Designing a small protein binder for archaeal MoaB

The binder covers a mostly helical patch of the molybdenum cofactor biosynthesis protein MoaB, where aromatic and aliphatic side chains lie among charged ones. All structures and binding effects described here are computed, not measured.

Target sequence: MVSLSYSEHKSRAFGDIRFGIVTCSSSRSEALRRGDVVVDESGDLSVSIVTRSGFQVRYRKLVSDDIFDIRYSIVEAAKCGVDILVLIGGTGVSPTDVTVEALKPLMDKEIPGFGELFRKISFEEIGSGAMLSRAFACIAEGMIVFALPGSPHAVALALEKLIIPEAGHLILHLKR

Starting binder: MKLEGIRFKKEGADEAVIALKMLGIGVELDEEKDEYRIVNKGYDLNKIDPKRLEKALKIVKELR

Modelled complex:
Amino acid sequence: MVSLSYSEHKSRAFGDIRFGIVTCSSSRSEALRRGDVVVDESGDLSVSIVTRSGFQVRYRKLVSDDIFDIRYSIVEAAKCGVDILVLIGGTGVSPTDVTVEALKPLMDKEIPGFGELFRKISFEEIGSGAMLSRAFACIAEGMIVFALPGSPHAVALALEKLIIPEAGHLILHLKR
Amino acid sequence: MKLEGIRFKKEGADEAVIALKMLGIGVELDEEKDEYRIVNKGYDLNKIDPKRLEKALKIVKELR
């Protein structure tokens, strides 16, 4: 049997993996529009972890908790050649938490194991409050997309325990 | 209104593709024909602003 389909699934060198980091925060977005000095601790930490691990950050943006703005950033990251996109914030259950809702209509395939493992690890650290997190992962727009809680601790936990260790395996599932 | 299956040329389509995706409307590239096709990955027309949809579809119409 000739397997021509395997020649279409090209692997990439580990060091070429490109991350995008998007912080979804209405308060920080508003402060930025006012001209205030804005500190994005979770975004800054994410960039630091990704770059210390040997990967590029190709795209970085701060947007409000607005479905339109979040979707624009997803599409923009894809056009910039991002492989792994991390959306920080907006994954809780309040009315303004819309990151998962923004992402779902663009999804090709869900990665339910991410949310399961993240909540398991989170439960071990913060207890039953972990059930309120809607941390989520999927394949969308030619990228692996992660939606994470907004705290620096949650971001570090997801990146160090789950995303970074599997980055090379994750990109093998992208159509390139 | 029926969006799924509408096709439009890939050449010159960047604005249309972005507009559709910002509304949560999926598109799929047919590389053999150099055309995009609107696909339903889960959009809900009742949740889409009609004015924004109309604007996006005007651009699509010019590419057909």

Residues numbered up to 64 belong here to the binder, and higher numbers to the target. Each variant is compared with the parent, the best design so far.

Problem: How does K41L affect the predicted favourability of binding?

Solution: It goes down. The binder's loop residue K41 forms a salt bridge with target D108, and the variant has no reliable pose. Leucine cannot pair charges, which may matter in this parent.

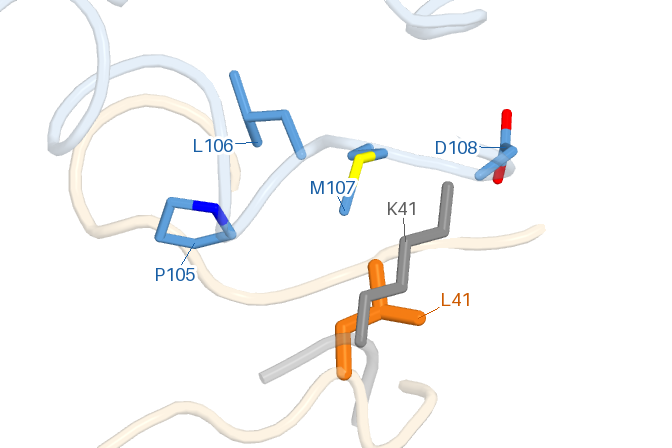
K41L, overlaid on the parent's pose near P105, L106 and D108, with the old side chain gray, the new one orange and target residues blue. Each close-up shows one of several predicted models, with close polar atoms joined by dashes; the text goes by what most predictions agree on, which may be fewer bonds.

Problem: Does M22L+L23D+K41V help or hurt predicted binding?

Solution: It hurts. In the parent's first helix, M22 rests against target F68 and Y72, and L23 grazes R71. These swaps add a branch and an acid there while removing the K41 charge. With no dependable pose, their effects cannot be separated.

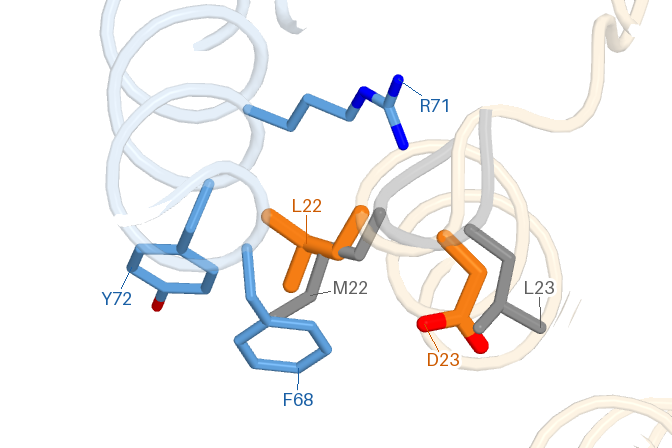
M22L and L23D, overlaid on the parent's pose near F68, R71 and Y72.

Problem: For I18F+M22Y+K41H, which way does predicted binding move?

Solution: Downward. I18 and M22 both lean on target Y72, and two new rings might crowd it. The K41 partner for D108 also changes, and the variant's placement is uncertain.

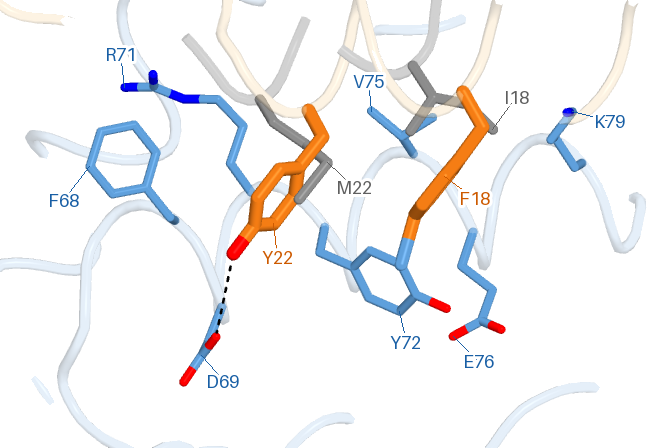
M22Y and I18F beside F68, Y72, V75 and E76.

Problem: How does K21Q+G24A affect the modelled favourability of binding?

Solution: It falls. K21, in the first helix, lies against target V75 and L106 and pairs with E141, while loop residue G24 only brushes the target. Glutamine gives up the charge and alanine restricts the backbone. Either could explain the unsettled pose.

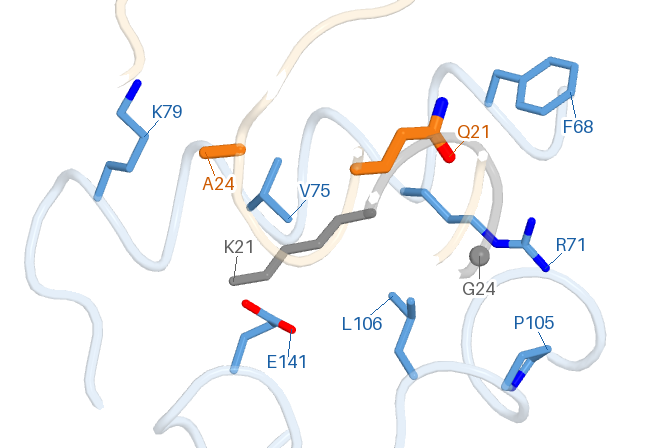
K21Q and G24A near R71, V75, L106 and E141.

Problem: Is M22E+L45I expected to help or hurt?

Solution: It is expected to hurt, and no convincing pose emerges. Loop residue L45 has no lasting target contact, so suspicion falls on putting an acid where methionine meets target F68 and Y72.

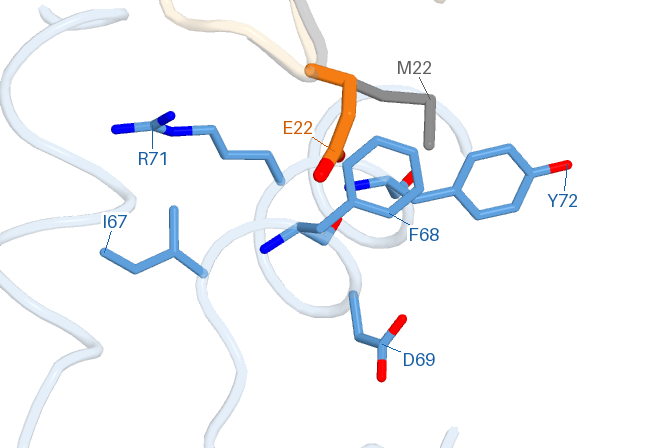
M22E, overlaid on the parent's pose near F68, D69 and Y72.

Problem: For L23K+R52K, what is the direction of any computed change in binding?

Solution: Binding deteriorates. R52, in the second helix, lies against target F68, and lysine lacks its flat guanidinium group. The other swap puts a positive charge near target R71. The pose is too uncertain to test either idea.

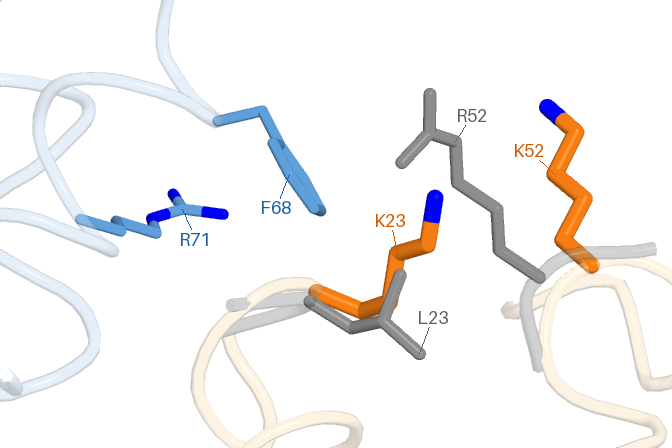
L23K and R52K near F68 and R71.

Problem: What does I18V+K21R do to the predicted favourability of binding?

Solution: It lowers it. Valine offers target Y72 less surface than isoleucine, and arginine reshapes the charge facing E141. Both swaps are conservative, yet the variant cannot be placed with confidence.

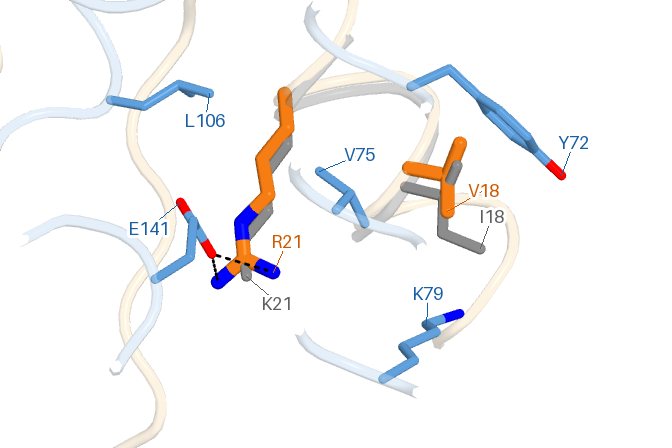
K21R and I18V near Y72, V75, L106 and E141.

Problem: Does L23W+K41R+R52N help or hurt in the model?

Solution: It hurts. Position 41 stays positive, but a large ring replaces the leucine near target R71 and a short amide replaces the arginine on F68. Lacking a trustworthy pose, the cause stays open.

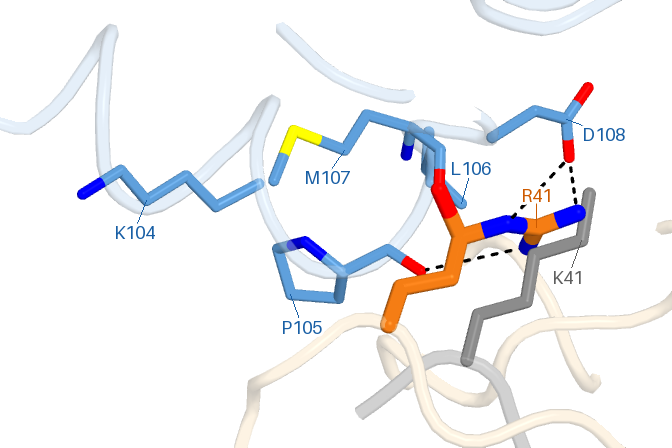
K41R near K104, P105, L106 and D108.

Problem: For D14E+L23A+R52H, which way does modelled binding go?

Solution: Down, again without a clear pose. D14, in the first helix, and L23 only skim target K79 and R71, respectively. Losing the arginine on F68 is a plausible but unisolated cause.

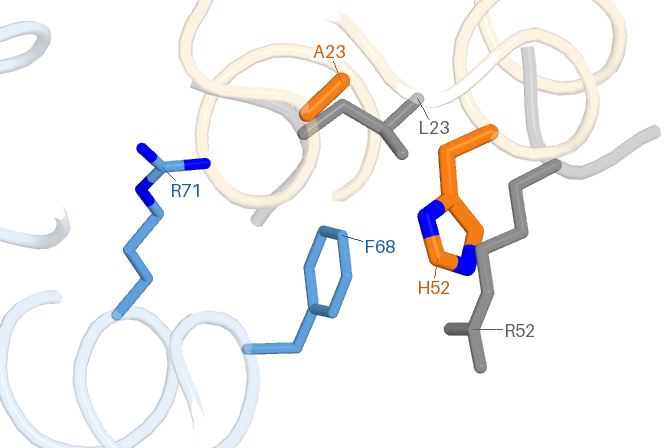
L23A and R52H near F68 and R71.

Problem: How does M22A+D34E affect the computed favourability of binding?

Solution: It rises greatly, making this the new parent. A22 keeps methionine's contacts with target F68 and Y72 and adds R71. I18 gains V75 and E76, and D14 settles against K79, although the K41 bridge to D108 disappears. A smaller side chain probably lets the helix sit closer. Position 34, on a strand, has no steady target contact before or after, but its contribution cannot be excluded.

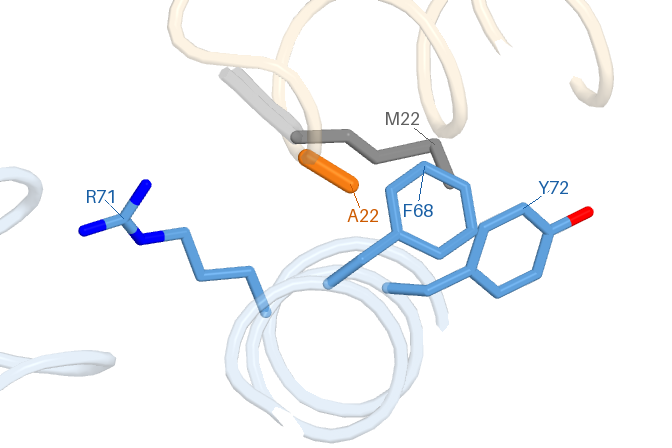
M22A beside F68, R71 and Y72.

Problem: Does A22F help or hurt predicted binding?

Solution: It hurts badly. Alanine nestles among target F68, R71 and Y72, whereas phenylalanine leaves no credible pose. This single swap suggests there is little room here.

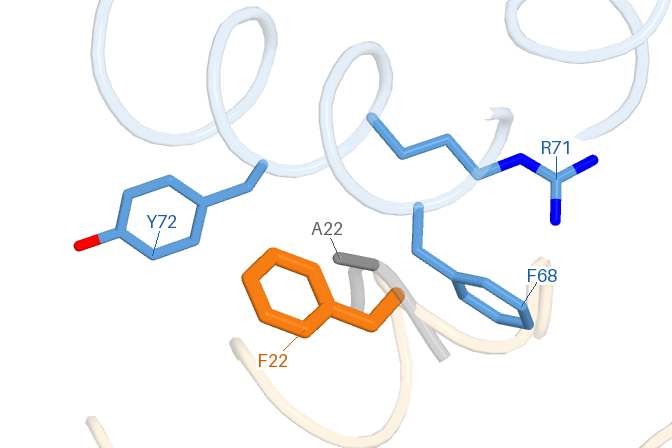
A22F beside F68, R71 and Y72.

Problem: For L23I, in which direction does expected binding shift?

Solution: Downward. L23 now rests on target F68, as does its replacement, but the variant loses a salt bridge between binder R52 and target D69. Branching next to the backbone may nudge the neighbouring packing.

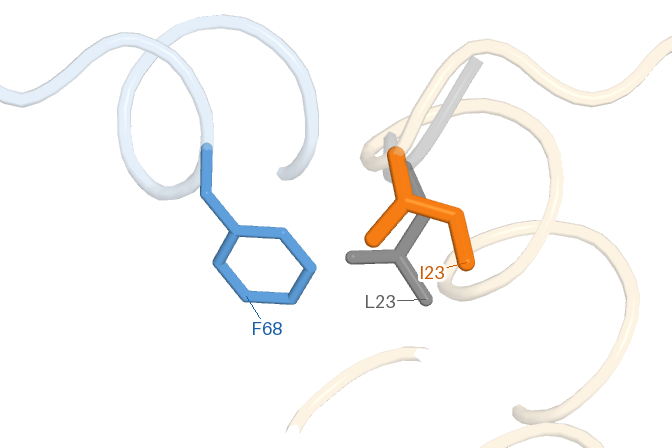
L23I beside F68.

Problem: How does A19Q affect the predicted favourability of binding?

Solution: It goes up, and the variant becomes the parent. In the first helix, A19 hardly reaches target F68 and Y72, while glutamine lies against Y72. Binder E15 also gains packing and a hydrogen bond with that tyrosine. The longer side chain seems to help enclose the ring.

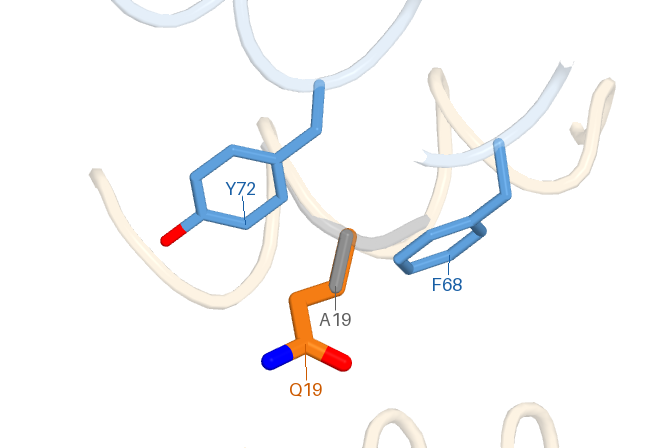
A19Q beside F68 and Y72.

Problem: Does Q19R+L23N+K61E help or hurt modelled binding?

Solution: It helps, and all three swaps carry forward. R19 still contacts target Y72, N23 still contacts F68, and position 61, in the second helix, has no steady target contact. Arginine can stack on aromatic rings, but these unchanged contacts do not explain the gain.

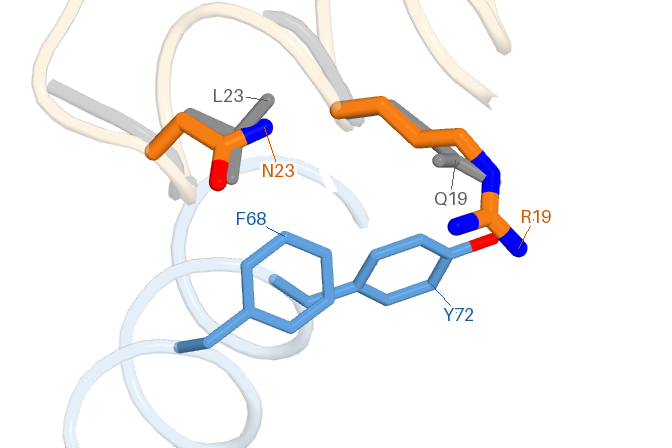
Q19R and L23N beside F68 and Y72.

Problem: For D14E+R52K+V60I, which way does computed binding move?

Solution: Sharply downward. R52 bridges both target D66 and D69, whereas lysine keeps F68 but pairs only with D66. E14 touches K79 without aspartate's salt bridge. Binder V17 and Y36 also lose K79, and I18 loses E76, while position 60 makes no lasting contact. Charge pairing at both ends of the patch apparently depends on shape as well as sign.

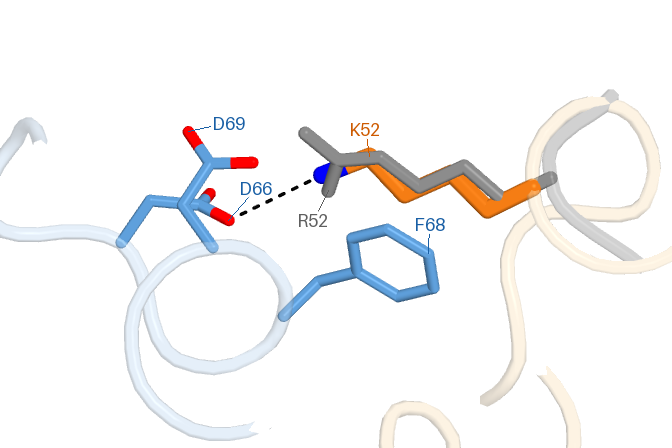
R52K beside D66, F68 and D69.

Problem: What happens to the predicted favourability of binding with D14S+I18M+Y36W?

Solution: It drops. S14 trades the salt bridge to target K79 for a hydrogen bond. M18 keeps Y72, V75 and E76 but loses K79, as does V17. On the third strand, tryptophan loses the hydrogen bond Y36 makes to K79. Together, the swaps appear to loosen the hold on that lysine.

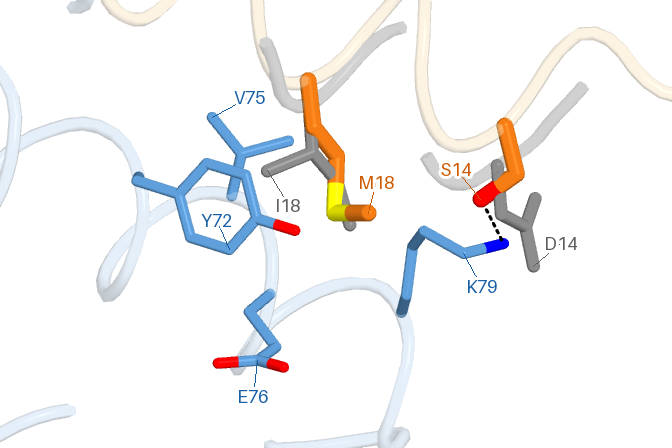
I18M and D14S near Y72, V75, E76 and K79.

Problem: Is R19S+A22E predicted to help or hurt?

Solution: It is predicted to hurt greatly, with no reliable pose. Serine shortens the side chain covering target Y72, and glutamate brings bulk and charge to alanine's place among F68, R71 and Y72. Both could contribute.

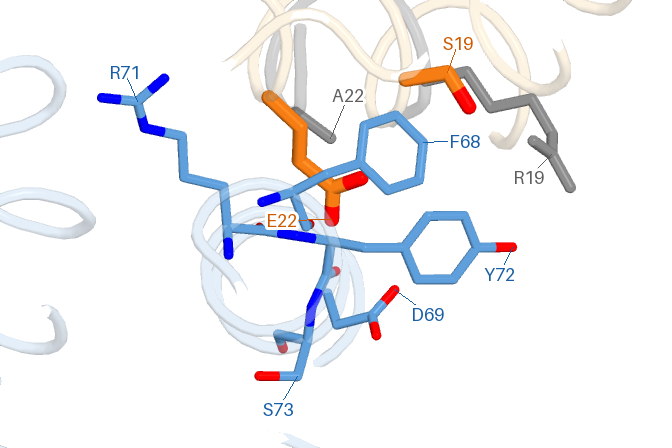
A22E and R19S, overlaid on the parent's pose near F68, R71 and Y72.

Problem: For E15K, what is the direction of any modelled change in binding?

Solution: Steeply downward. E15, in the first helix, lies against target Y72 and hydrogen bonds to it, while lysine makes no steady target contact. Lysine's side chain cannot accept a hydrogen bond, which likely contributes alongside the charge reversal.

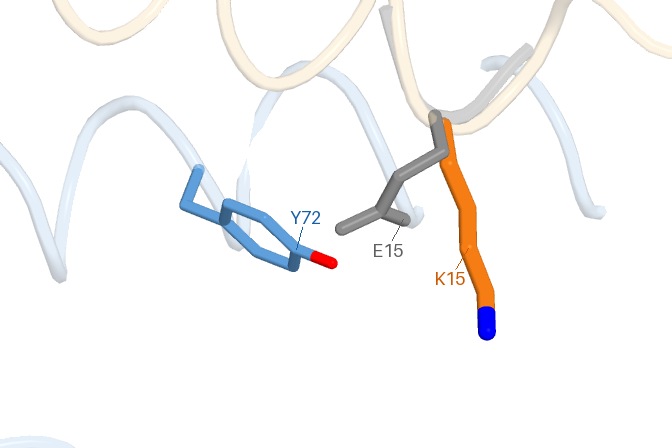
E15K near Y72.

The best design carries A19R+M22A+L23N+D34E+K61E. It has a confidently modelled interface and is predicted to bind far better than the start.

Final binder: MKLEGIRFKKEGADEAVIRLKANGIGVELDEEKEEYRIVNKGYDLNKIDPKRLEKALKIVEELR

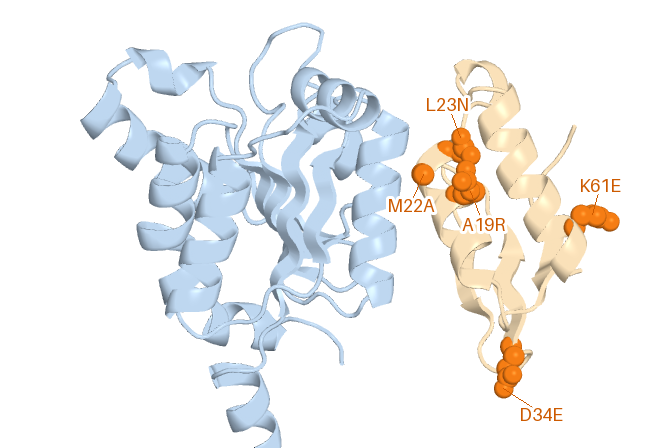
The final complex, with the target pale blue, the binder pale orange and side chains that differ from the start as orange spheres.

Against this target, the predictions favor a closely seated first helix with a small residue, alanine, at binder position 22. Around target Y72, they favor glutamate at 15, isoleucine at 18 and a long polar side chain, glutamine or arginine, at 19. Asparagine at 23 is accommodated beside F68, though its own benefit is unproven.

Charged contacts frame this core. Binder R52 pairs with target D66 and D69 and covers F68, K21 pairs with E141, and D14 joins V17, I18 and Y36 around K79. Support for these residues comes from combined swaps and modelled contacts, so it is less direct. The predictions argue most clearly against bulk at 22, lysine at 15 and isoleucine at 23, and they caution against assuming that a like-charged replacement will preserve a salt bridge.